The binder, an antibody Fv, covered a mostly helical surface of a RelE/ParE family toxin from Chitinophagaceae, where hydrophobic side chains lay beside charged ones.

The target sequence was MSYKIEFHPEALKEIQESYSWYEDRSAGLGKRFIEAIDYRLSLILNDPERYPKKKASYREISIHIFPYIIIYEILKKEKIILVYYVFHMKKNPKRKFRRSSK

The starting binder was VH: QVQLKQSGAELVRPGASVKLSCKASGYQEFSLIMNWLKKRPGQGLEWIARIVLILGKIYYNENFKDKATLTAEKSSSNVYMQLSSLTSEDSAVYFCARREPDEKAYSGSTLQVWGTGTTVTVSS VL: DIVMTQSQKFMSTSGGDRVSITCKTSQNVGNSIAWFQQKPGQSPKLLIYSASTRATGVSDRFTGSGSGTEFIFTISYAQSEDLADYFCHQNVGDPLTFGAGTKLELK

Modelled complex:
Amino acid sequence: MSYKIEFHPEALKEIQESYSWYEDRSAGLGKRFIEAIDYRLSLILNDPERYPKKKASYREISIHIFPYIIIYEILKKEKIILVYYVFHMKKNPKRKFRRSSK
Amino acid sequence: QVQLKQSGAELVRPGASVKLSCKASGYQEFSLIMNWLKKRPGQGLEWIARIVLILGKIYYNENFKDKATLTAEKSSSNVYMQLSSLTSEDSAVYFCARREPDEKAYSGSTLQVWGTGTTVTVSS
Amino acid sequence: DIVMTQSQKFMSTSGGDRVSITCKTSQNVGNSIAWFQQKPGQSPKLLIYSASTRATGVSDRFTGSGSGTEFIFTISYAQSEDLADYFCHQNVGDPLTFGAGTKLELK
Repeated sequence: MSYKIEFHPEALKEIQESYSWYEDRSAGLGKRFIEAIDYRLSLILNDPERYPKKKASYREISIHIFPYIIIYEILKKEKIILVYYVFHMKKNPKRKFRRSSK
Repeated sequence: QVQLKQSGAELVRPGASVKLSCKASGYQEFSLIMNWLKKRPGQGLEWIARIVLILGKIYYNENFKDKATLTAEKSSSNVYMQLSSLTSEDSAVYFCARREPDEKAYSGSTLQVWGTGTTVTVSS
Repeated sequence: DIVMTQSQKFMSTSGGDRVSITCKTSQNVGNSIAWFQQKPGQSPKLLIYSASTRATGVSDRFTGSGSGTEFIFTISYAQSEDLADYFCHQNVGDPLTFGAGTKLELK
């Protein structure tokens, strides 16, 4: 059974806010932002344990072409990859890792 | 490999509605954006709409705003397009399509993955 | 809307010849042009994106060039399997738009 991706509500909010900001700057730029996220998530789905844990059970992957990182956890029993943050690199780093899987 | 499966051909009467489906098959690959397009014989492709699956946001071509309604199942990357008030002008092959995820997409990459197409025939 | 114009509706080949198809855009699209092939009863197949980049698995007989508002798609040695419709596409702005297509036929 393959993994599914689920998003923490705050991660969805971060994505929506960033998407709207990029679309306000240039039509289509938010689309490119979402496509960059989609690419990184497809890498995770193809090899979920590829990236090492950074803190506790959390893992992260850089988007590179946008200044964001994806922070996620693998819930092996449920076969779920739970995305906690899509976090802008210039934001306060201490805010990441404040959320729980529940 | 990502494959997009589309629902089967539809023969419908004028004035009716039809709901077309598109979903990924094979091993799971999450798609955040899906496009719908129309192709009539002798005419170029027309872009109908795009849905951003994670946000549930839909962007319509103005020419299709009163014709098409997109919906999606958030957890499965299934998307649907309902066509309403059908006329003979709606007889066409309808495709779903998306780009393949890769880092170069931000540089103008385009629709690499297509569904098999659904033929809609509105009886005269 | 960004209008995509392919002035040639039909092109003929006797096989083995070089075929070139032009696409003009009503606005500068940089290099954000793709070329598709479509055969009867089939889905469009992406051949070229970003004006000159071949999609994975596409023969090097297919090339693209141009920038801004004028683009050229070329088949260096046309073969019978190349008989199809060919159309350009821009992905710069909404609505996404397509050329009306050029049908490559056998002489």

Binder residues carry H: for the heavy chain or L: for the light, numbered sequentially along each, and target residues have no prefix. All structures and outcomes here were computed, not measured. Each step was compared with the best design so far, called the template.

The first step put methionine in place of H:Lys57, which lay against Gln16 and Tyr19 from CDR-H2. Predicted binding was enhanced, and this became the template. The pose shifted, and methionine kept only the Gln16 contact. An uncharged chain may have suited this edge of the hydrophobic patch better.

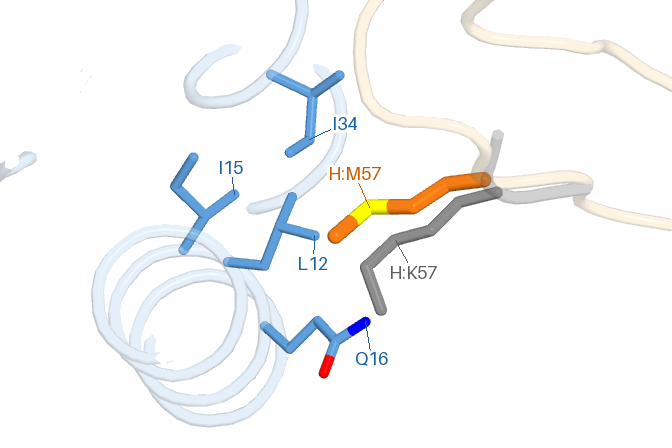
Methionine in place of H:Lys57 near Leu12, Ile15, Gln16 and Ile34, with the old side chain overlaid in gray, the new in orange and the target in blue. Only one of the repeated predictions is pictured each time, with dashes for its possible hydrogen bonds; a bond that most other predictions lack is treated as absent in the text.

With valine in place of H:Ile54, which touched Phe7, the binder was predicted to bind about as tightly, and the template stood. Valine still reached Phe7, while H:Tyr106 gained contact with Arg32.

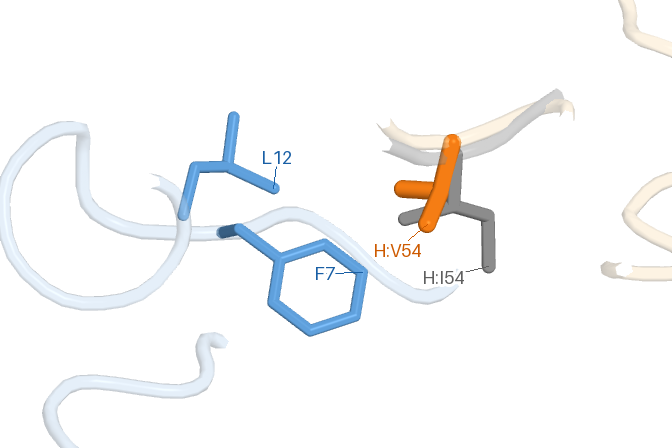
Valine in place of H:Ile54 near Phe7 and Leu12.

Next came phenylalanine in place of H:Val52, which grazed Ile34, and glutamine in place of L:Asn91, which hydrogen-bonded to Lys31 and Arg32. Modelled affinity hardly moved, and neither was kept. The ring settled against Ile34 while glutamine bonded only to Lys31, so a gain may have offset a loss.

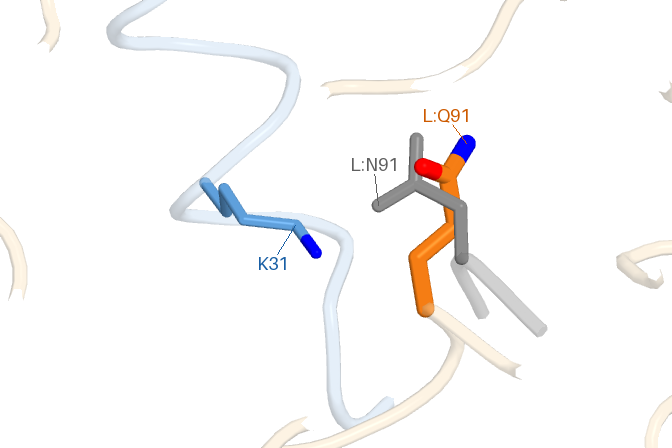
Glutamine in place of L:Asn91 beside Lys31.

Aspartate in place of H:Tyr106, which touched Ile65 and made a backbone hydrogen bond with Arg32, was paired with serine in place of L:Asn91. Computed affinity held, as did the template. Aspartate still met Ile65 and serine only brushed Lys31, suggesting that the lost hydrogen bonds were dispensable in this design.

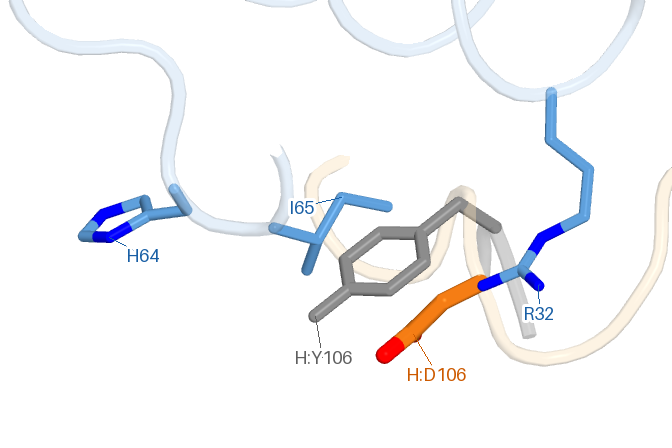
Aspartate in place of H:Tyr106 near Arg32, His64 and Ile65.

Two more mutations followed: aspartate in place of H:Met57, which rested on Gln16, and tyrosine in place of L:Asn91, the partner of Lys31 and Arg32. Predicted binding declined, and both were dropped. The complex could not be modelled reliably, so a charge near the hydrophobic patch and a crowded ring both remained possible causes.

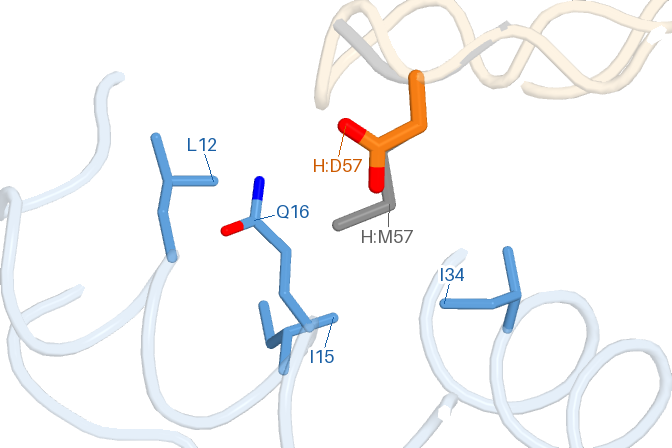
Aspartate in place of H:Met57, overlaid on the earlier pose near Leu12, Ile15, Gln16 and Ile34.

Glycine in place of H:Leu55 removed a side chain that leaned on Ile15. Expected affinity stayed about level, and the template was retained. Glycine only skimmed Leu12 and Gln16, so leucine probably contributed little in this pose.

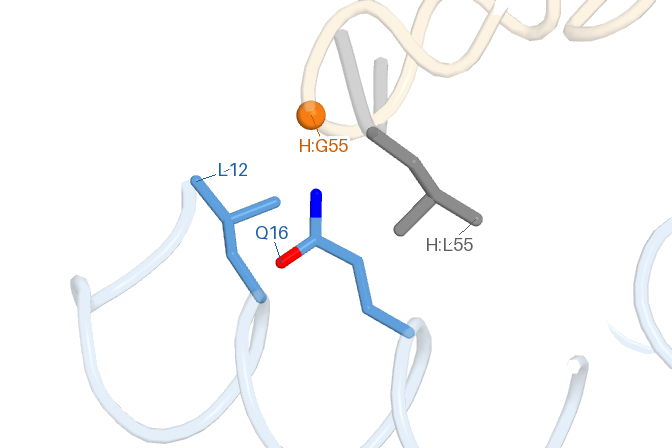
Glycine in place of H:Leu55 near Leu12 and Gln16.

The next step examined glutamate in place of both H:Ser31, which hydrogen-bonded to Asp38, and H:Arg99, which formed a salt bridge with Glu35. Predicted binding was diminished, and the pair was discarded. H:Glu31 made only faint contact with Asp38 and Ser42, while H:Glu99 paired with Lys31 but sat close to Glu35. Both now faced acidic residues, making repulsion a likely cause.

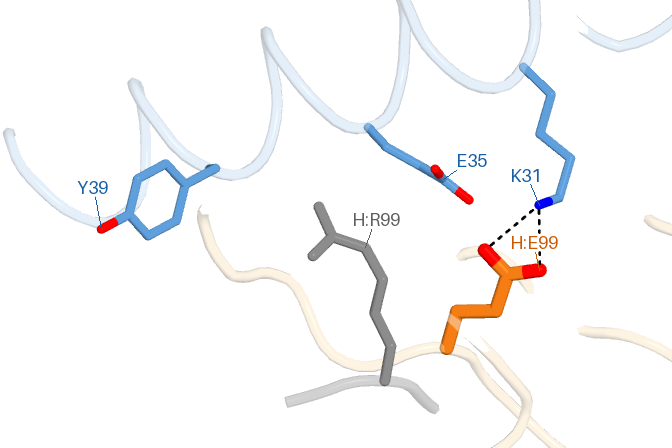
Glutamate in place of H:Arg99 near Lys31, Glu35 and Tyr39.

In CDR-H1, asparagine went in place of H:Phe30, which scarcely reached Ser42, and arginine in place of H:Leu32, which grazed Asp38. The binder was predicted to bind far more tightly and became the template. Asparagine met Ser42 and Leu45 and hydrogen-bonded to Asn46, though arginine still only brushed Asp38. H:Val52 gained Asp38 and H:Leu55 gained Ile37, while H:Tyr106 lost Ile65. Polar residues plausibly suited this stretch of helix better, but their separate contributions were unknown.

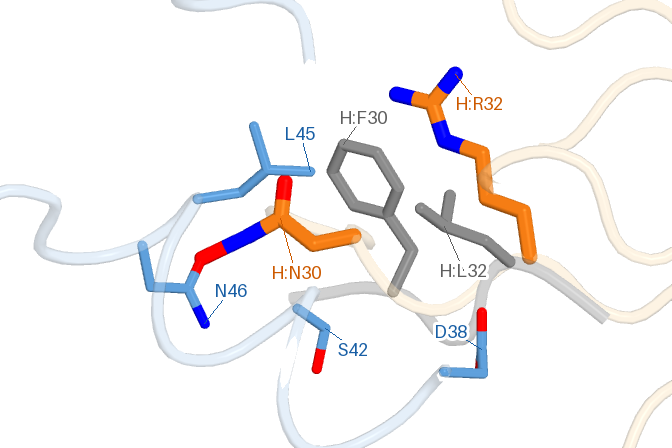
Asparagine in place of H:Phe30 and arginine in place of H:Leu32 near Asp38, Ser42, Leu45 and Asn46.

H:Leu55 now nestled among Phe7, Ile15, Ile34 and Ile37. Isoleucine in its place was combined with glutamine in place of H:Ala105, which lightly touched Ala36 and Ile65. Modelled affinity moved sharply downward, and neither was adopted. Isoleucine lost Phe7 and Ile37, and glutamine only skimmed Glu35 and Tyr39. This step could not separate their effects.

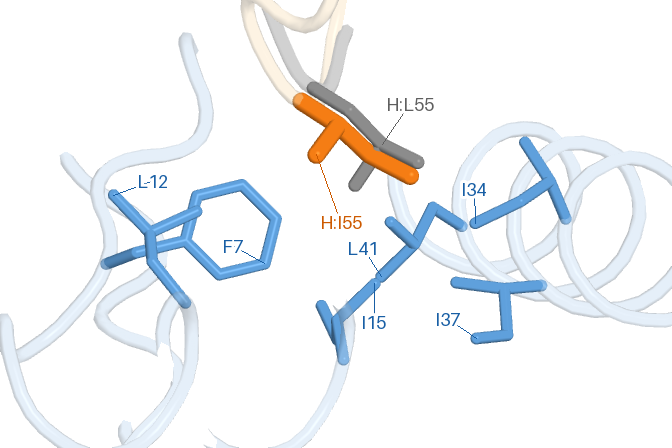
Isoleucine in place of H:Leu55 among Phe7, Ile15, Ile34 and Ile37.

As a result of isoleucine in place of H:Val52, which lay against Ile34 and Asp38, computed affinity decreased steeply, and valine stayed. Isoleucine kept only Ile34. Although H:Arg32 gained a salt bridge with Asp38, the Asn46 hydrogen bond vanished, H:Ile33 lost Glu35 and H:Leu55 lost Ile37. Phenylalanine had been tolerated earlier alongside another mutation, so the trouble was probably shape within this newer arrangement more than size alone.

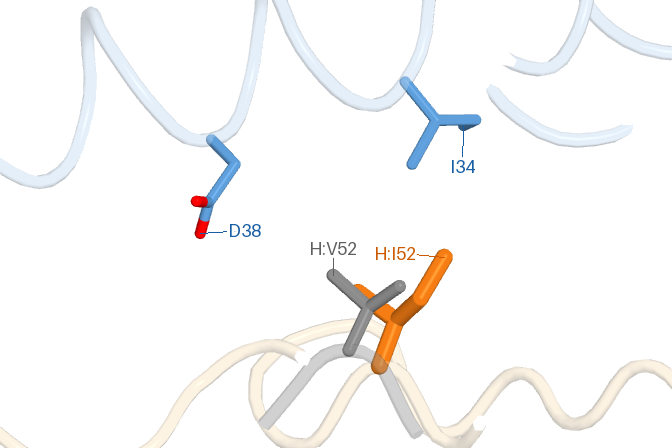
Isoleucine in place of H:Val52 beside Ile34 and Asp38.

In CDR-L3, valine went in place of L:Gly93, which hardly reached Gly28. Predicted binding improved, giving a new template. Valine rested against Ala27, probably adding a little hydrophobic contact where glycine had no side chain to offer.

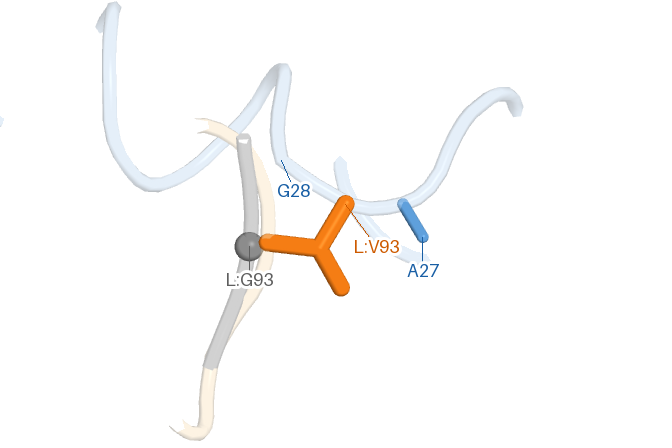
Valine in place of L:Gly93 near Ala27 and Gly28.

Phenylalanine in place of H:Glu29, which had no lasting contact with the target, left expected affinity essentially unchanged and was not kept. The ring found no steady partner either.

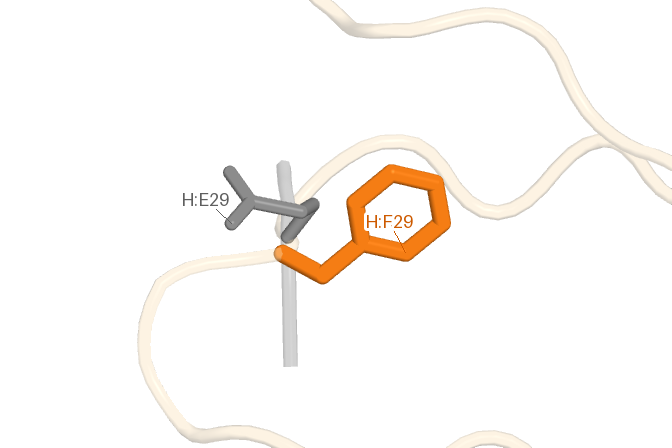
Phenylalanine in place of H:Glu29, with no target residue close enough to draw.

Another step examined phenylalanine in place of H:Tyr59, which touched Tyr19 and Ile34, with tyrosine in place of H:Pro101, which grazed Tyr39. Predicted binding was enhanced, and both entered the template. Phenylalanine kept only Tyr19, while the new tyrosine spread across Glu35, Ala36 and Tyr39. CDR-H1 gained backbone hydrogen bonds with Asp38 and Asn46 and contact with Tyr39, though H:Met57 lost Ile15. Broader coverage of the helix may explain the gain, but neither mutation was tested alone.

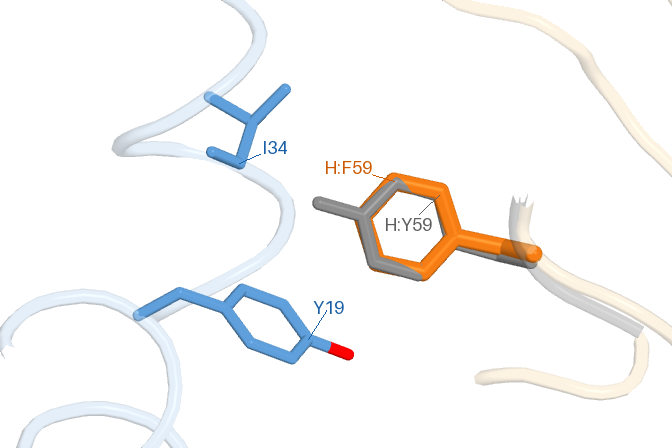
Phenylalanine in place of H:Tyr59 near Tyr19 and Ile34.

Histidine went in place of H:Ile33, which lay on Glu35 and Asp38, and tyrosine in place of H:Ile54, which contacted Ile5, Phe7, Leu41, Ser42 and Leu45. The binder was predicted to bind far less tightly, and both were rejected. Histidine merely brushed Asp38, tyrosine lost Ser42, and CDR-H1's recent gains disappeared. Either ring might have pushed that loop out of position.

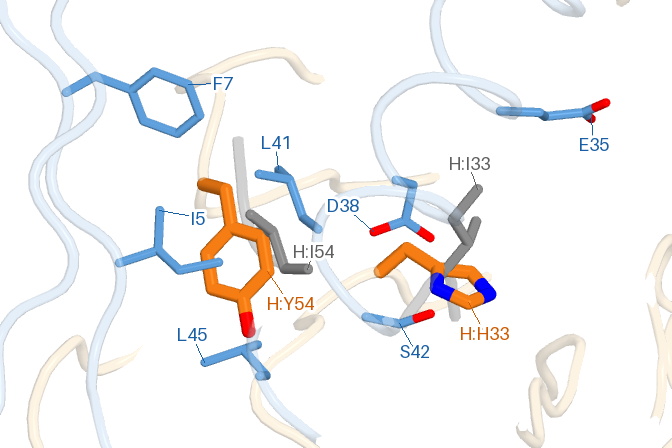
Tyrosine in place of H:Ile54 and histidine in place of H:Ile33 near Ile5, Phe7, Glu35, Asp38, Leu41 and Leu45.

Isoleucine in place of H:Leu55 returned on its own, with leucine still touching Phe7, Ile15, Ile34 and Ile37. Modelled affinity scarcely moved, and leucine stayed. Isoleucine kept Ile15 and Ile37, and H:Met57 gained Tyr19. This cast suspicion on H:Gln105 for the earlier drop, although the template had since changed.

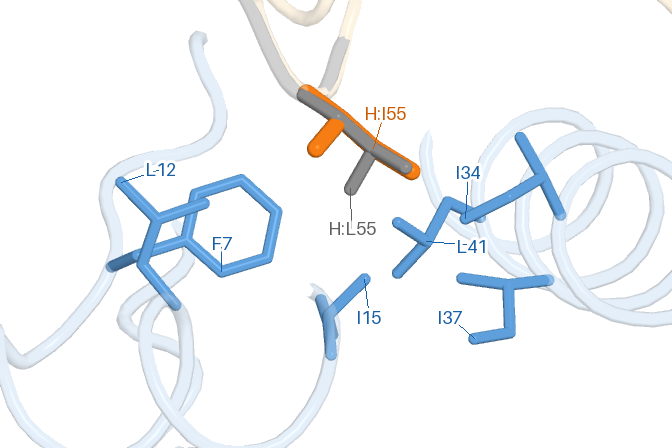
Isoleucine in place of H:Leu55 among Phe7, Ile15, Ile34, Ile37 and Leu41.

Tyrosine then went in place of both H:Phe59, which rested on Tyr19, and L:Val92, which skimmed Gly28 and Lys31. Computed affinity held, and neither was carried forward. H:Tyr59 kept Tyr19, L:Tyr92 met Arg32 with a backbone hydrogen bond, and H:Met57 traded Ile34 for Ile15. The contacts did not explain why the added bond brought no benefit.

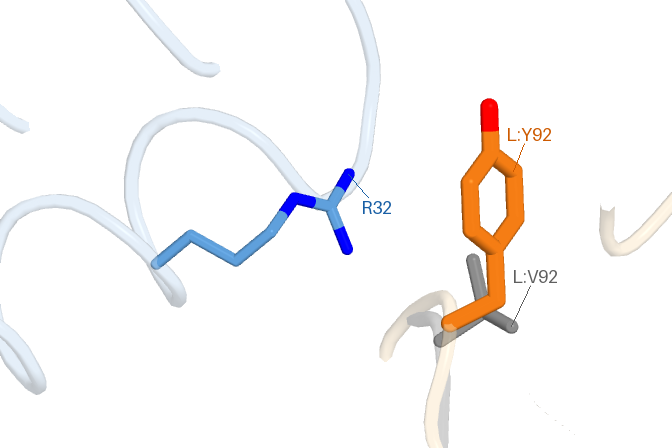
Tyrosine in place of L:Val92 beside Arg32.

The best design carried H:Asn30, H:Arg32, H:Met57, H:Phe59, H:Tyr101 and L:Val93, and was predicted to bind far better than the start, with a confidently modelled interface.

Its sequence was VH: QVQLKQSGAELVRPGASVKLSCKASGYQENSRIMNWLKKRPGQGLEWIARIVLILGMIFYNENFKDKATLTAEKSSSNVYMQLSSLTSEDSAVYFCARREYDEKAYSGSTLQVWGTGTTVTVSS VL: DIVMTQSQKFMSTSGGDRVSITCKTSQNVGNSIAWFQQKPGQSPKLLIYSASTRATGVSDRFTGSGSGTEFIFTISYAQSEDLADYFCHQNVVDPLTFGAGTKLELK

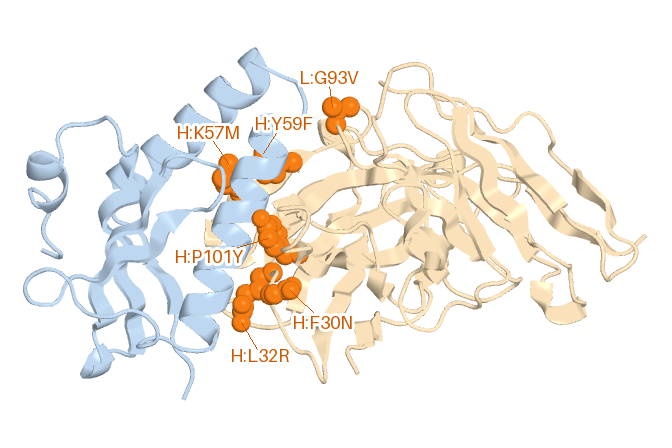
The final complex, with the target pale blue, the binder pale orange and the mutated side chains as orange spheres.

Overall, the predictions favored aliphatic residues over the target's hydrophobic patch: valine at H:52 against Ile34, isoleucine at H:54 against Ile5, Phe7, Leu41 and Leu45, leucine or isoleucine at H:55 against Ile15 and Ile37, and methionine at H:57. Along Asp38, Ser42 and Asn46, they favored the polar pair H:Asn30 and H:Arg32, with H:Ser31 bonding to Asp38 and H:Arg99 pairing with Glu35. Aromatic rings at H:59 and H:101 covered Tyr19 and Tyr39, and valine at L:93 reached Ala27.

The clearest mutation to avoid was isoleucine at H:52. Acids facing Glu35 and Asp38, rings at H:33 and H:54, glutamine at H:105, and aspartate at H:57 with tyrosine at L:91 also accompanied weaker predicted binding, though only ever in pairs.